Scientist: The target is a DUF6894 domain-containing protein from Bradyrhizobium, possibly just one domain of it. The binder is a nanobody, numbered sequentially along its chain.

Target sequence: MKRYYFDIRDGSHFIRDNEGAELSNIESAREEATTALSEMAREWVRGRPQHRMAVEVRDDHGPILEASFSFVIKACAT

Starting nanobody: EVQLVESGGGLVQAGGSLRLSCVASGITKGSLFMAWYRQPPGNERDWVATIFHTFKSRADSVKGRFTVSRDNAKNTLYLQMNSLEPEDTATYYCWDYFSDIWGQGTLVTVSS

Where is the site?

Colleague: It spans a helical stretch from target Glu32 to Glu43, strands carrying Phe6, Ile8 and Ile15, and a loop from Arg16 to Glu19. All structures and binding effects here are inferred by computation, not observed.

Scientist: In the binder's CDR2, His53 rests against target Ala36 and Glu39 and hydrogen-bonds to Glu39. Could H53K give a tighter predicted hold?

Colleague: No, a looser one, with no reliable placement on the target. Positive charge alone seems insufficient, perhaps because lysine lacks histidine's flat, hydrogen-bonding shape.

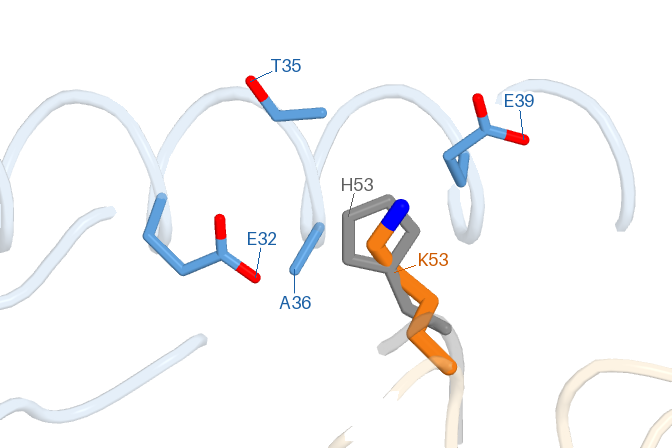
H53K near target Glu32, Thr35, Ala36 and Glu39, with the old side chain gray, the new one orange and target residues blue. The close-ups each come from a single predicted structure, whose polar contacts are dashed; some don't hold up in repeat predictions, and the text doesn't count them.

Scientist: Is F33A/H53N likely to strengthen binding? Besides His53, it replaces CDR1's Phe33, which lies against target Ile15.

Colleague: No, it probably weakens it, and the modelled complex is uncertain. Both side chains shrink and may fall short of their partners, but I can't separate their effects.

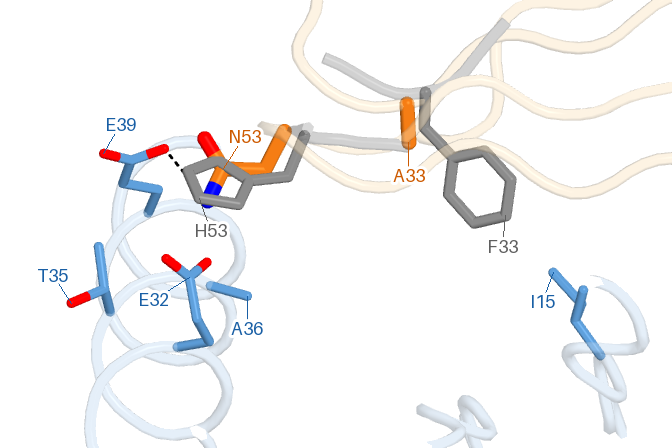
F33A/H53N with target Ile15, Ala36 and Glu39.

Scientist: Binder Lys56 only grazes target Asp17 and Glu19. I claim K56H and the parent sequence, our best so far, bind about equally. True or false?

Colleague: True, as predicted. Histidine grazes the same pair, so the position seems to contribute little in this arrangement. We keep the parent sequence.

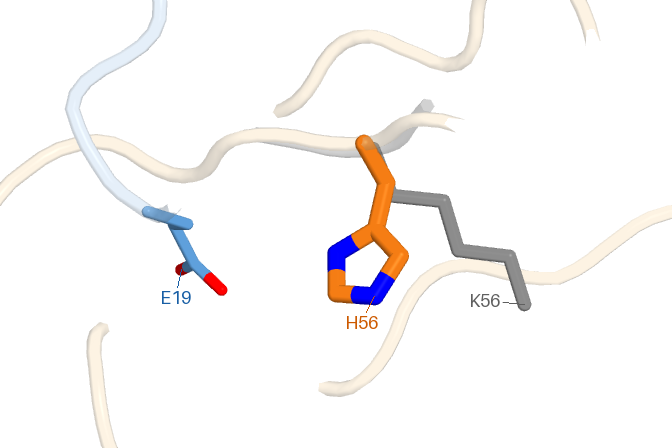
K56H beside target Glu19.

Scientist: CDR1's Leu32 leans on target Glu39. Could L32P tighten the hold?

Colleague: No, the predicted hold stays similar. Proline touches target Glu39, Met40 and Glu43, and binder Phe33 reaches Ile8. Those extra contacts bring no clear benefit, so leucine stays.

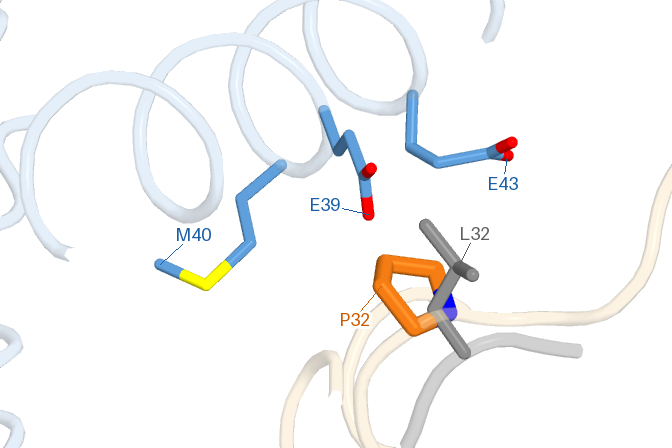
L32P with target Glu39, Met40 and Glu43.

Scientist: Is L32V/F33Y likely to help? The original residues meet target Glu39 and Ile15, respectively.

Colleague: No, it is probably neutral, and isn't kept. Valine adds target Met40 and tyrosine adds Ile8, while the binder's framework Lys63 loses its hydrogen bond to the backbone of Asn18. Gains and losses may cancel.

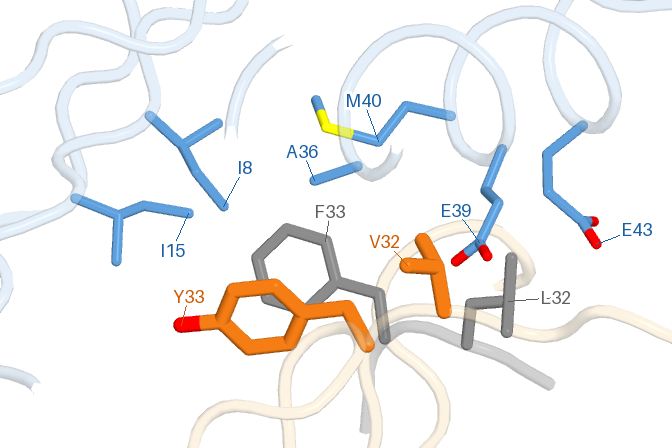
L32V/F33Y with target Ile8, Ile15, Glu39 and Met40.

Scientist: L32M/S57D replaces that leucine against Glu39, plus CDR2's Ser57, which brushes target Arg16, Asn18 and Glu19. True or false: it binds about as well as the parent sequence?

Colleague: False; it is predicted to bind worse, without a dependable binding position. Aspartate may crowd the loop or be repelled by its acidic residues, though methionine could also be responsible.

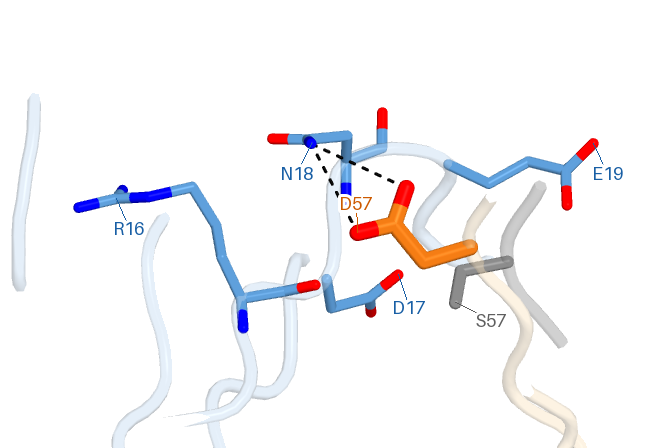
S57D beside the target loop from Arg16 to Glu19.

Scientist: Binder Arg58 lies against target Glu19 and forms a salt bridge with it, while backbone hydrogen bonds link it to Asn18 and Glu19. Could R58N give a firmer grip?

Colleague: No, a looser grip is expected, and the model can't settle on a placement. Asparagine may be too short to cover Glu19 and engage its carboxylate.

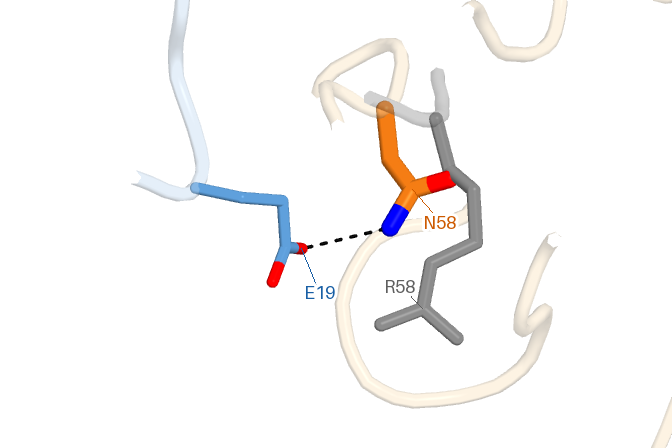
R58N beside target Glu19.

Scientist: In CDR3, Phe98 sits against target Met40 and Glu43. Is F98W likely to strengthen binding?

Colleague: No, it probably weakens it. No trustworthy arrangement emerges, and the larger double ring may not fit where phenylalanine does.

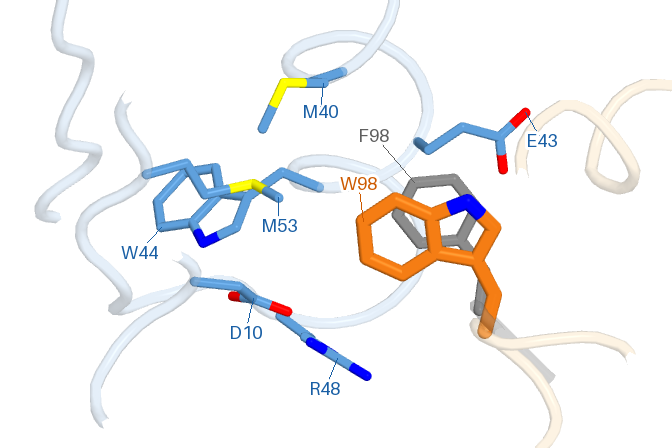
F98W with target Met40, Glu43 and Trp44.

Scientist: Binder Phe55 contacts target Phe6, Glu32 and Ala36. Suppose I say F55M binds about as well as the parent sequence. True or false?

Colleague: False; this mutant is predicted to bind better and becomes the parent sequence. Methionine lies against target Ile8, Ile15 and Asp17 instead, while binder Thr54 takes up Glu32 and Ser57 hydrogen-bonds to Asn18. Two hydrogen bonds to the target loop are lost, but the flexible, nonpolar chain seems to let CDR2 settle better against the strands.

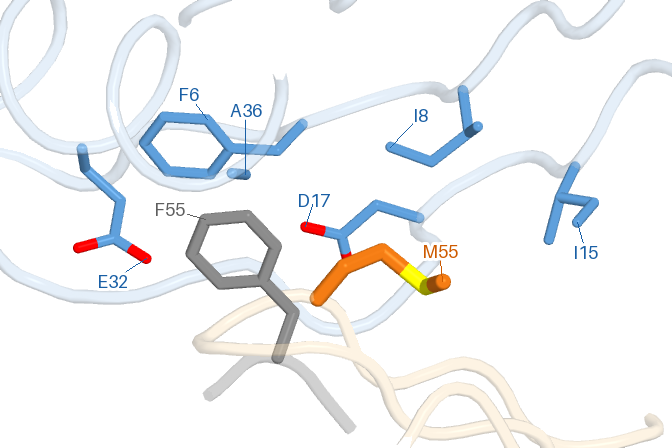
F55M with target Phe6, Ile8, Ile15, Asp17, Glu32 and Ala36.

Scientist: Binder Thr54 now touches target Glu32 and hydrogen-bonds to it through both side chain and backbone. Could T54V tighten the hold?

Colleague: Yes, the predicted hold is tighter, so it carries forward. Valine gives up those bonds but nestles against target Phe6, Ala21 and Glu32. It has threonine's shape with a methyl replacing the hydroxyl, which probably suits this partly hydrophobic spot.

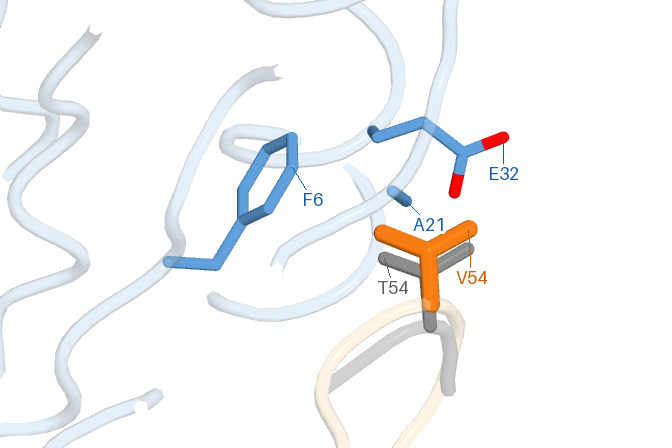
T54V with target Phe6, Ala21 and Glu32.

Scientist: Binder Phe52 covers target Ile8, Ala36, Glu39 and Met40. Arg58 retains its salt bridge to Glu19 and backbone hydrogen bond with Asn18. Is F52Y/R58Y likely to improve binding?

Colleague: Yes, likely, and both changes join the parent sequence. Tyr52 keeps most of the packing and hydrogen-bonds to the backbone of target Ala36 and Met40. Tyr58 keeps the Asn18 bond and lies against Glu19, hydrogen-bonding to it. Binder Lys56 also gains a backbone-to-backbone bond with Asn18. Combining a ring with a hydroxyl may suit both spots, but neither change can take the credit alone.

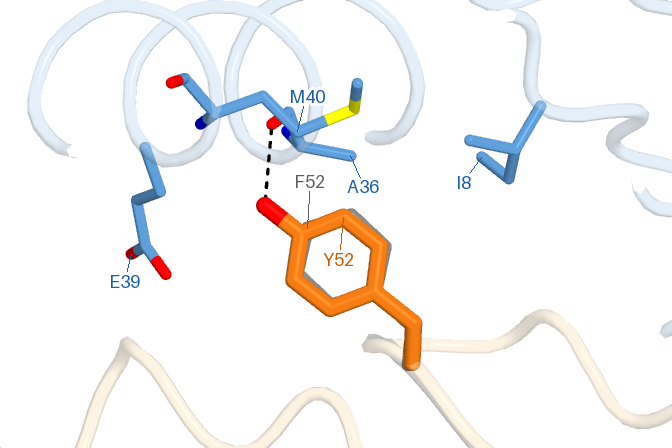
F52Y with target Ile8, Ala36, Glu39 and Met40.

Scientist: Binder Ser57 now hydrogen-bonds to the backbone of target Arg16. My claim is that S57M leaves binding about the same. True or false?

Colleague: False; predicted binding is far worse, and the binder's position becomes uncertain. Methionine removes the hydroxyl and adds bulk where the two chains probably run close together.

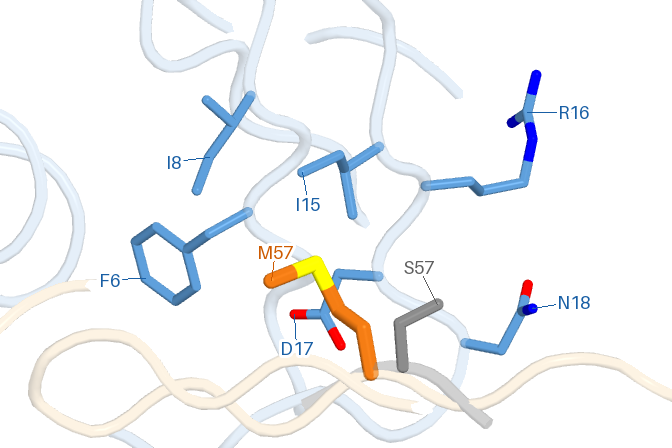
S57M with target Ile15, Arg16, Asp17 and Asn18.

Scientist: Could S31Y/S57K give a tighter hold? It replaces the serine bonded to Arg16, and CDR1's Ser31, which just skims target Glu39, Arg42 and Glu43.

Colleague: No, a far looser one is predicted, with no convincing docked structure. Tyrosine may contribute, but every larger residue tried at binder position 57 appears in a weaker mutant, suggesting limited room there.

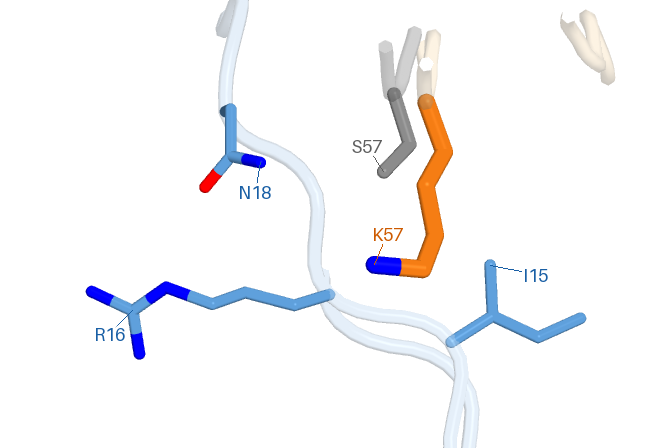
S57K with target Ile15, Arg16 and Asn18.

Scientist: Binder His53 still touches target Ala36 and Glu39, hydrogen-bonding to the latter. Is H53R likely to strengthen binding?

Colleague: Yes, likely, and it is kept. Arginine lies along target Thr35 and Ala36 and forms salt bridges with both Glu32 and Glu39. Binder Ser31 also gains hydrogen bonds to Glu39. Arginine's broad, flat tip may span the two glutamates better than lysine's single amine, although lysine's result comes from a different parent sequence.

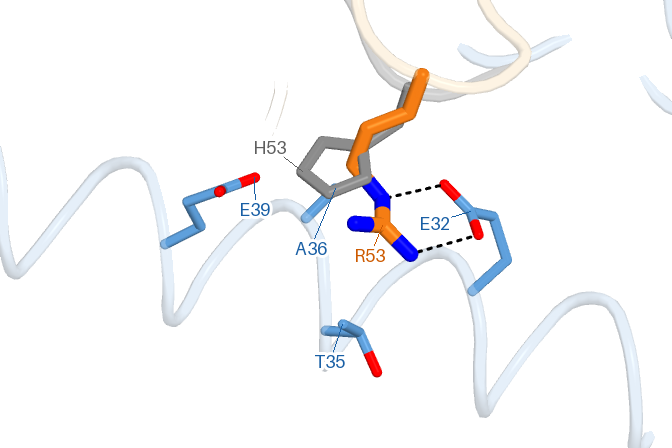
H53R with target Glu32, Thr35, Ala36 and Glu39.

Scientist: Take F98Y, at the binder ring resting on target Met40 and Glu43. It binds about as well as the parent sequence: true or false?

Colleague: False; it is expected to bind far worse. Tyrosine keeps Glu43 but loses Met40, and binder Ser31 loses its backbone bond to Glu39. As with tryptophan, a larger, more polar ring seems to fit poorly.

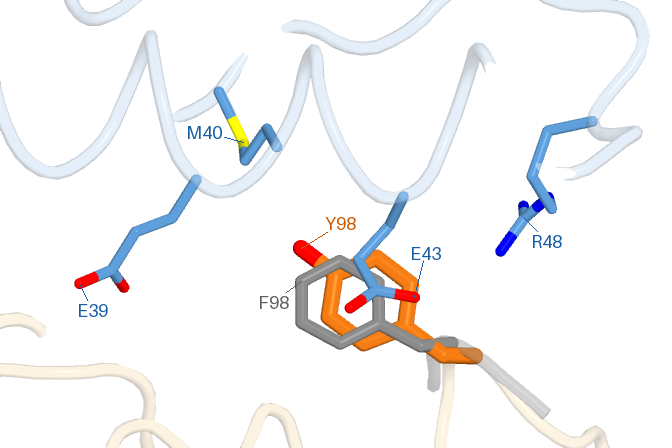
F98Y with target Glu39, Met40, Glu43 and Arg48.

Scientist: Binder Phe33 remains against target Ile15. Could F33M firm up the hold?

Colleague: No, the modelled hold stays similar, so phenylalanine remains. Methionine touches Ile15 too, suggesting another sizeable hydrophobic side chain can serve. Elsewhere, binder Tyr52 regains a bond to the Met40 backbone, while Ser31 loses its bonds to Glu39.

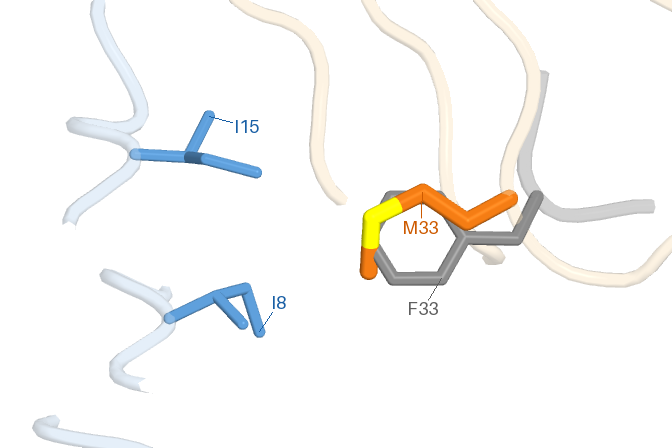
F33M with target Ile8 and Ile15.

Scientist: Binder Tyr52 now contacts target Ala36 and Met40, hydrogen-bonding to Glu39 and the Ala36 backbone. Met55 touches Phe6, Ile8, Ile15 and Asp17. Is Y52M/M55I likely to help?

Colleague: No, it probably weakens binding greatly. Met52 contacts Ile8, Ala36 and Met40 but loses the hydrogen bonds, and Ile55 misses Ile15. Binder Lys56 also loses its backbone bond with Asn18 and a salt bridge to Glu19. The missing hydroxyl, the shorter branched chain, or both could be responsible.

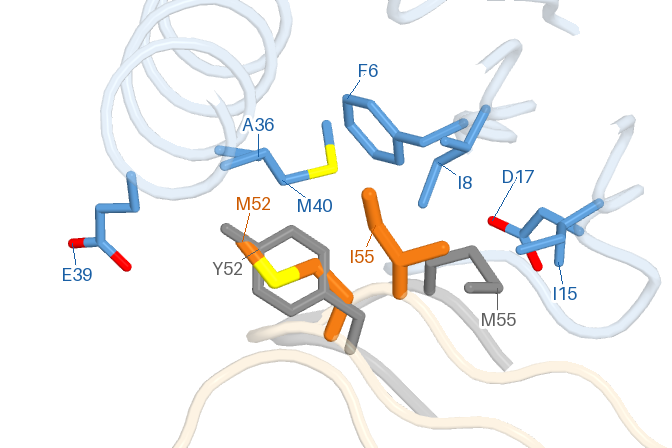
Y52M/M55I with target Phe6, Ile8, Ile15, Ala36, Glu39 and Met40.

Scientist: F33M/S99K replaces the ring against Ile15 and CDR3's Ser99, which has no lasting target contact. I claim it binds about as well as the parent sequence. True or false?

Colleague: True, the predictions are about equal, and it isn't kept. Met33 touches target Ile8 and Ile15, and Lys99 forms a salt bridge with Glu43. Since F33M alone is also neutral, the bridge appears to add little, perhaps because water competes for it.

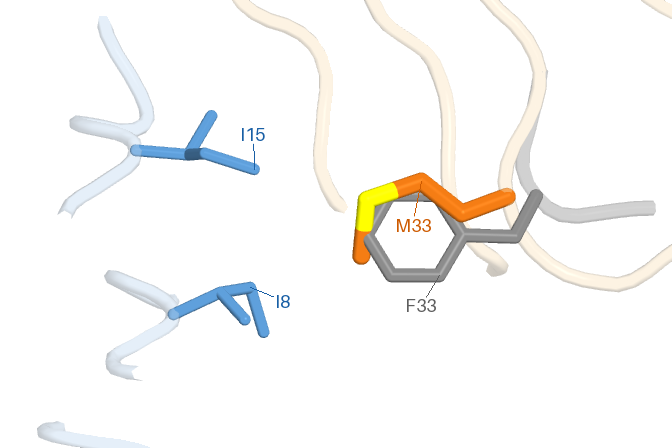
F33M with target Ile8 and Ile15.

Scientist: Which design comes out best overall?

Colleague: The one carrying F52Y/H53R/T54V/F55M/R58Y, all in CDR2. It is predicted to bind far better than the starting nanobody, with a confidently modelled interface.

Its sequence is: EVQLVESGGGLVQAGGSLRLSCVASGITKGSLFMAWYRQPPGNERDWVATIYRVMKSYADSVKGRFTVSRDNAKNTLYLQMNSLEPEDTATYYCWDYFSDIWGQGTLVTVSS

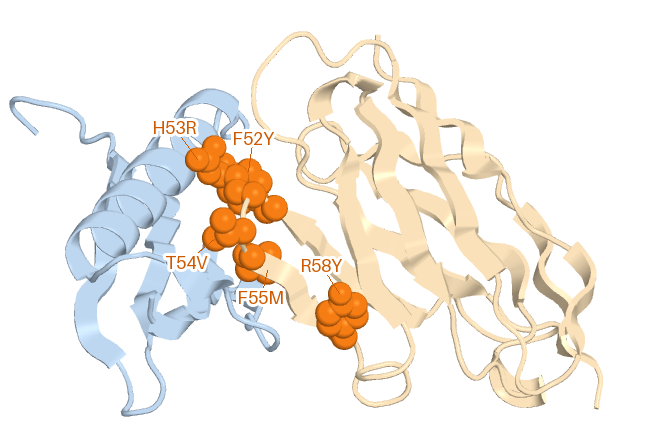
The whole final complex, with the target pale blue, the binder pale orange and side chains that differ from the start as orange spheres.

Scientist: So what does this target want from a binder?

Colleague: The predictions favor an interface carried mainly by CDR2. Against the target's hydrophobic strands, they favor a compact valine at binder position 54, beside Phe6 and Ala21, and a flexible methionine at 55, across Phe6, Ile8 and Ile15. On the helix, they favor arginine at 53, bridging Glu32 and Glu39, and phenylalanine at 98, against Met40. Along the loop, position 57 does best with a small serine that bonds to the Arg16 backbone. Tyrosines at 52 and 58, supported as a pair, combine packing with hydrogen bonds to the helix and loop. Positions 32 and 33 allow some variety among hydrophobic residues.

The predictions argue against larger side chains at 57, tyrosine or tryptophan at 98, lysine at 53, asparagine at 58, and methionine at 52 combined with isoleucine at 55. Although the site is acidic, they favor positive charge only where the side chain's shape and position also suit it.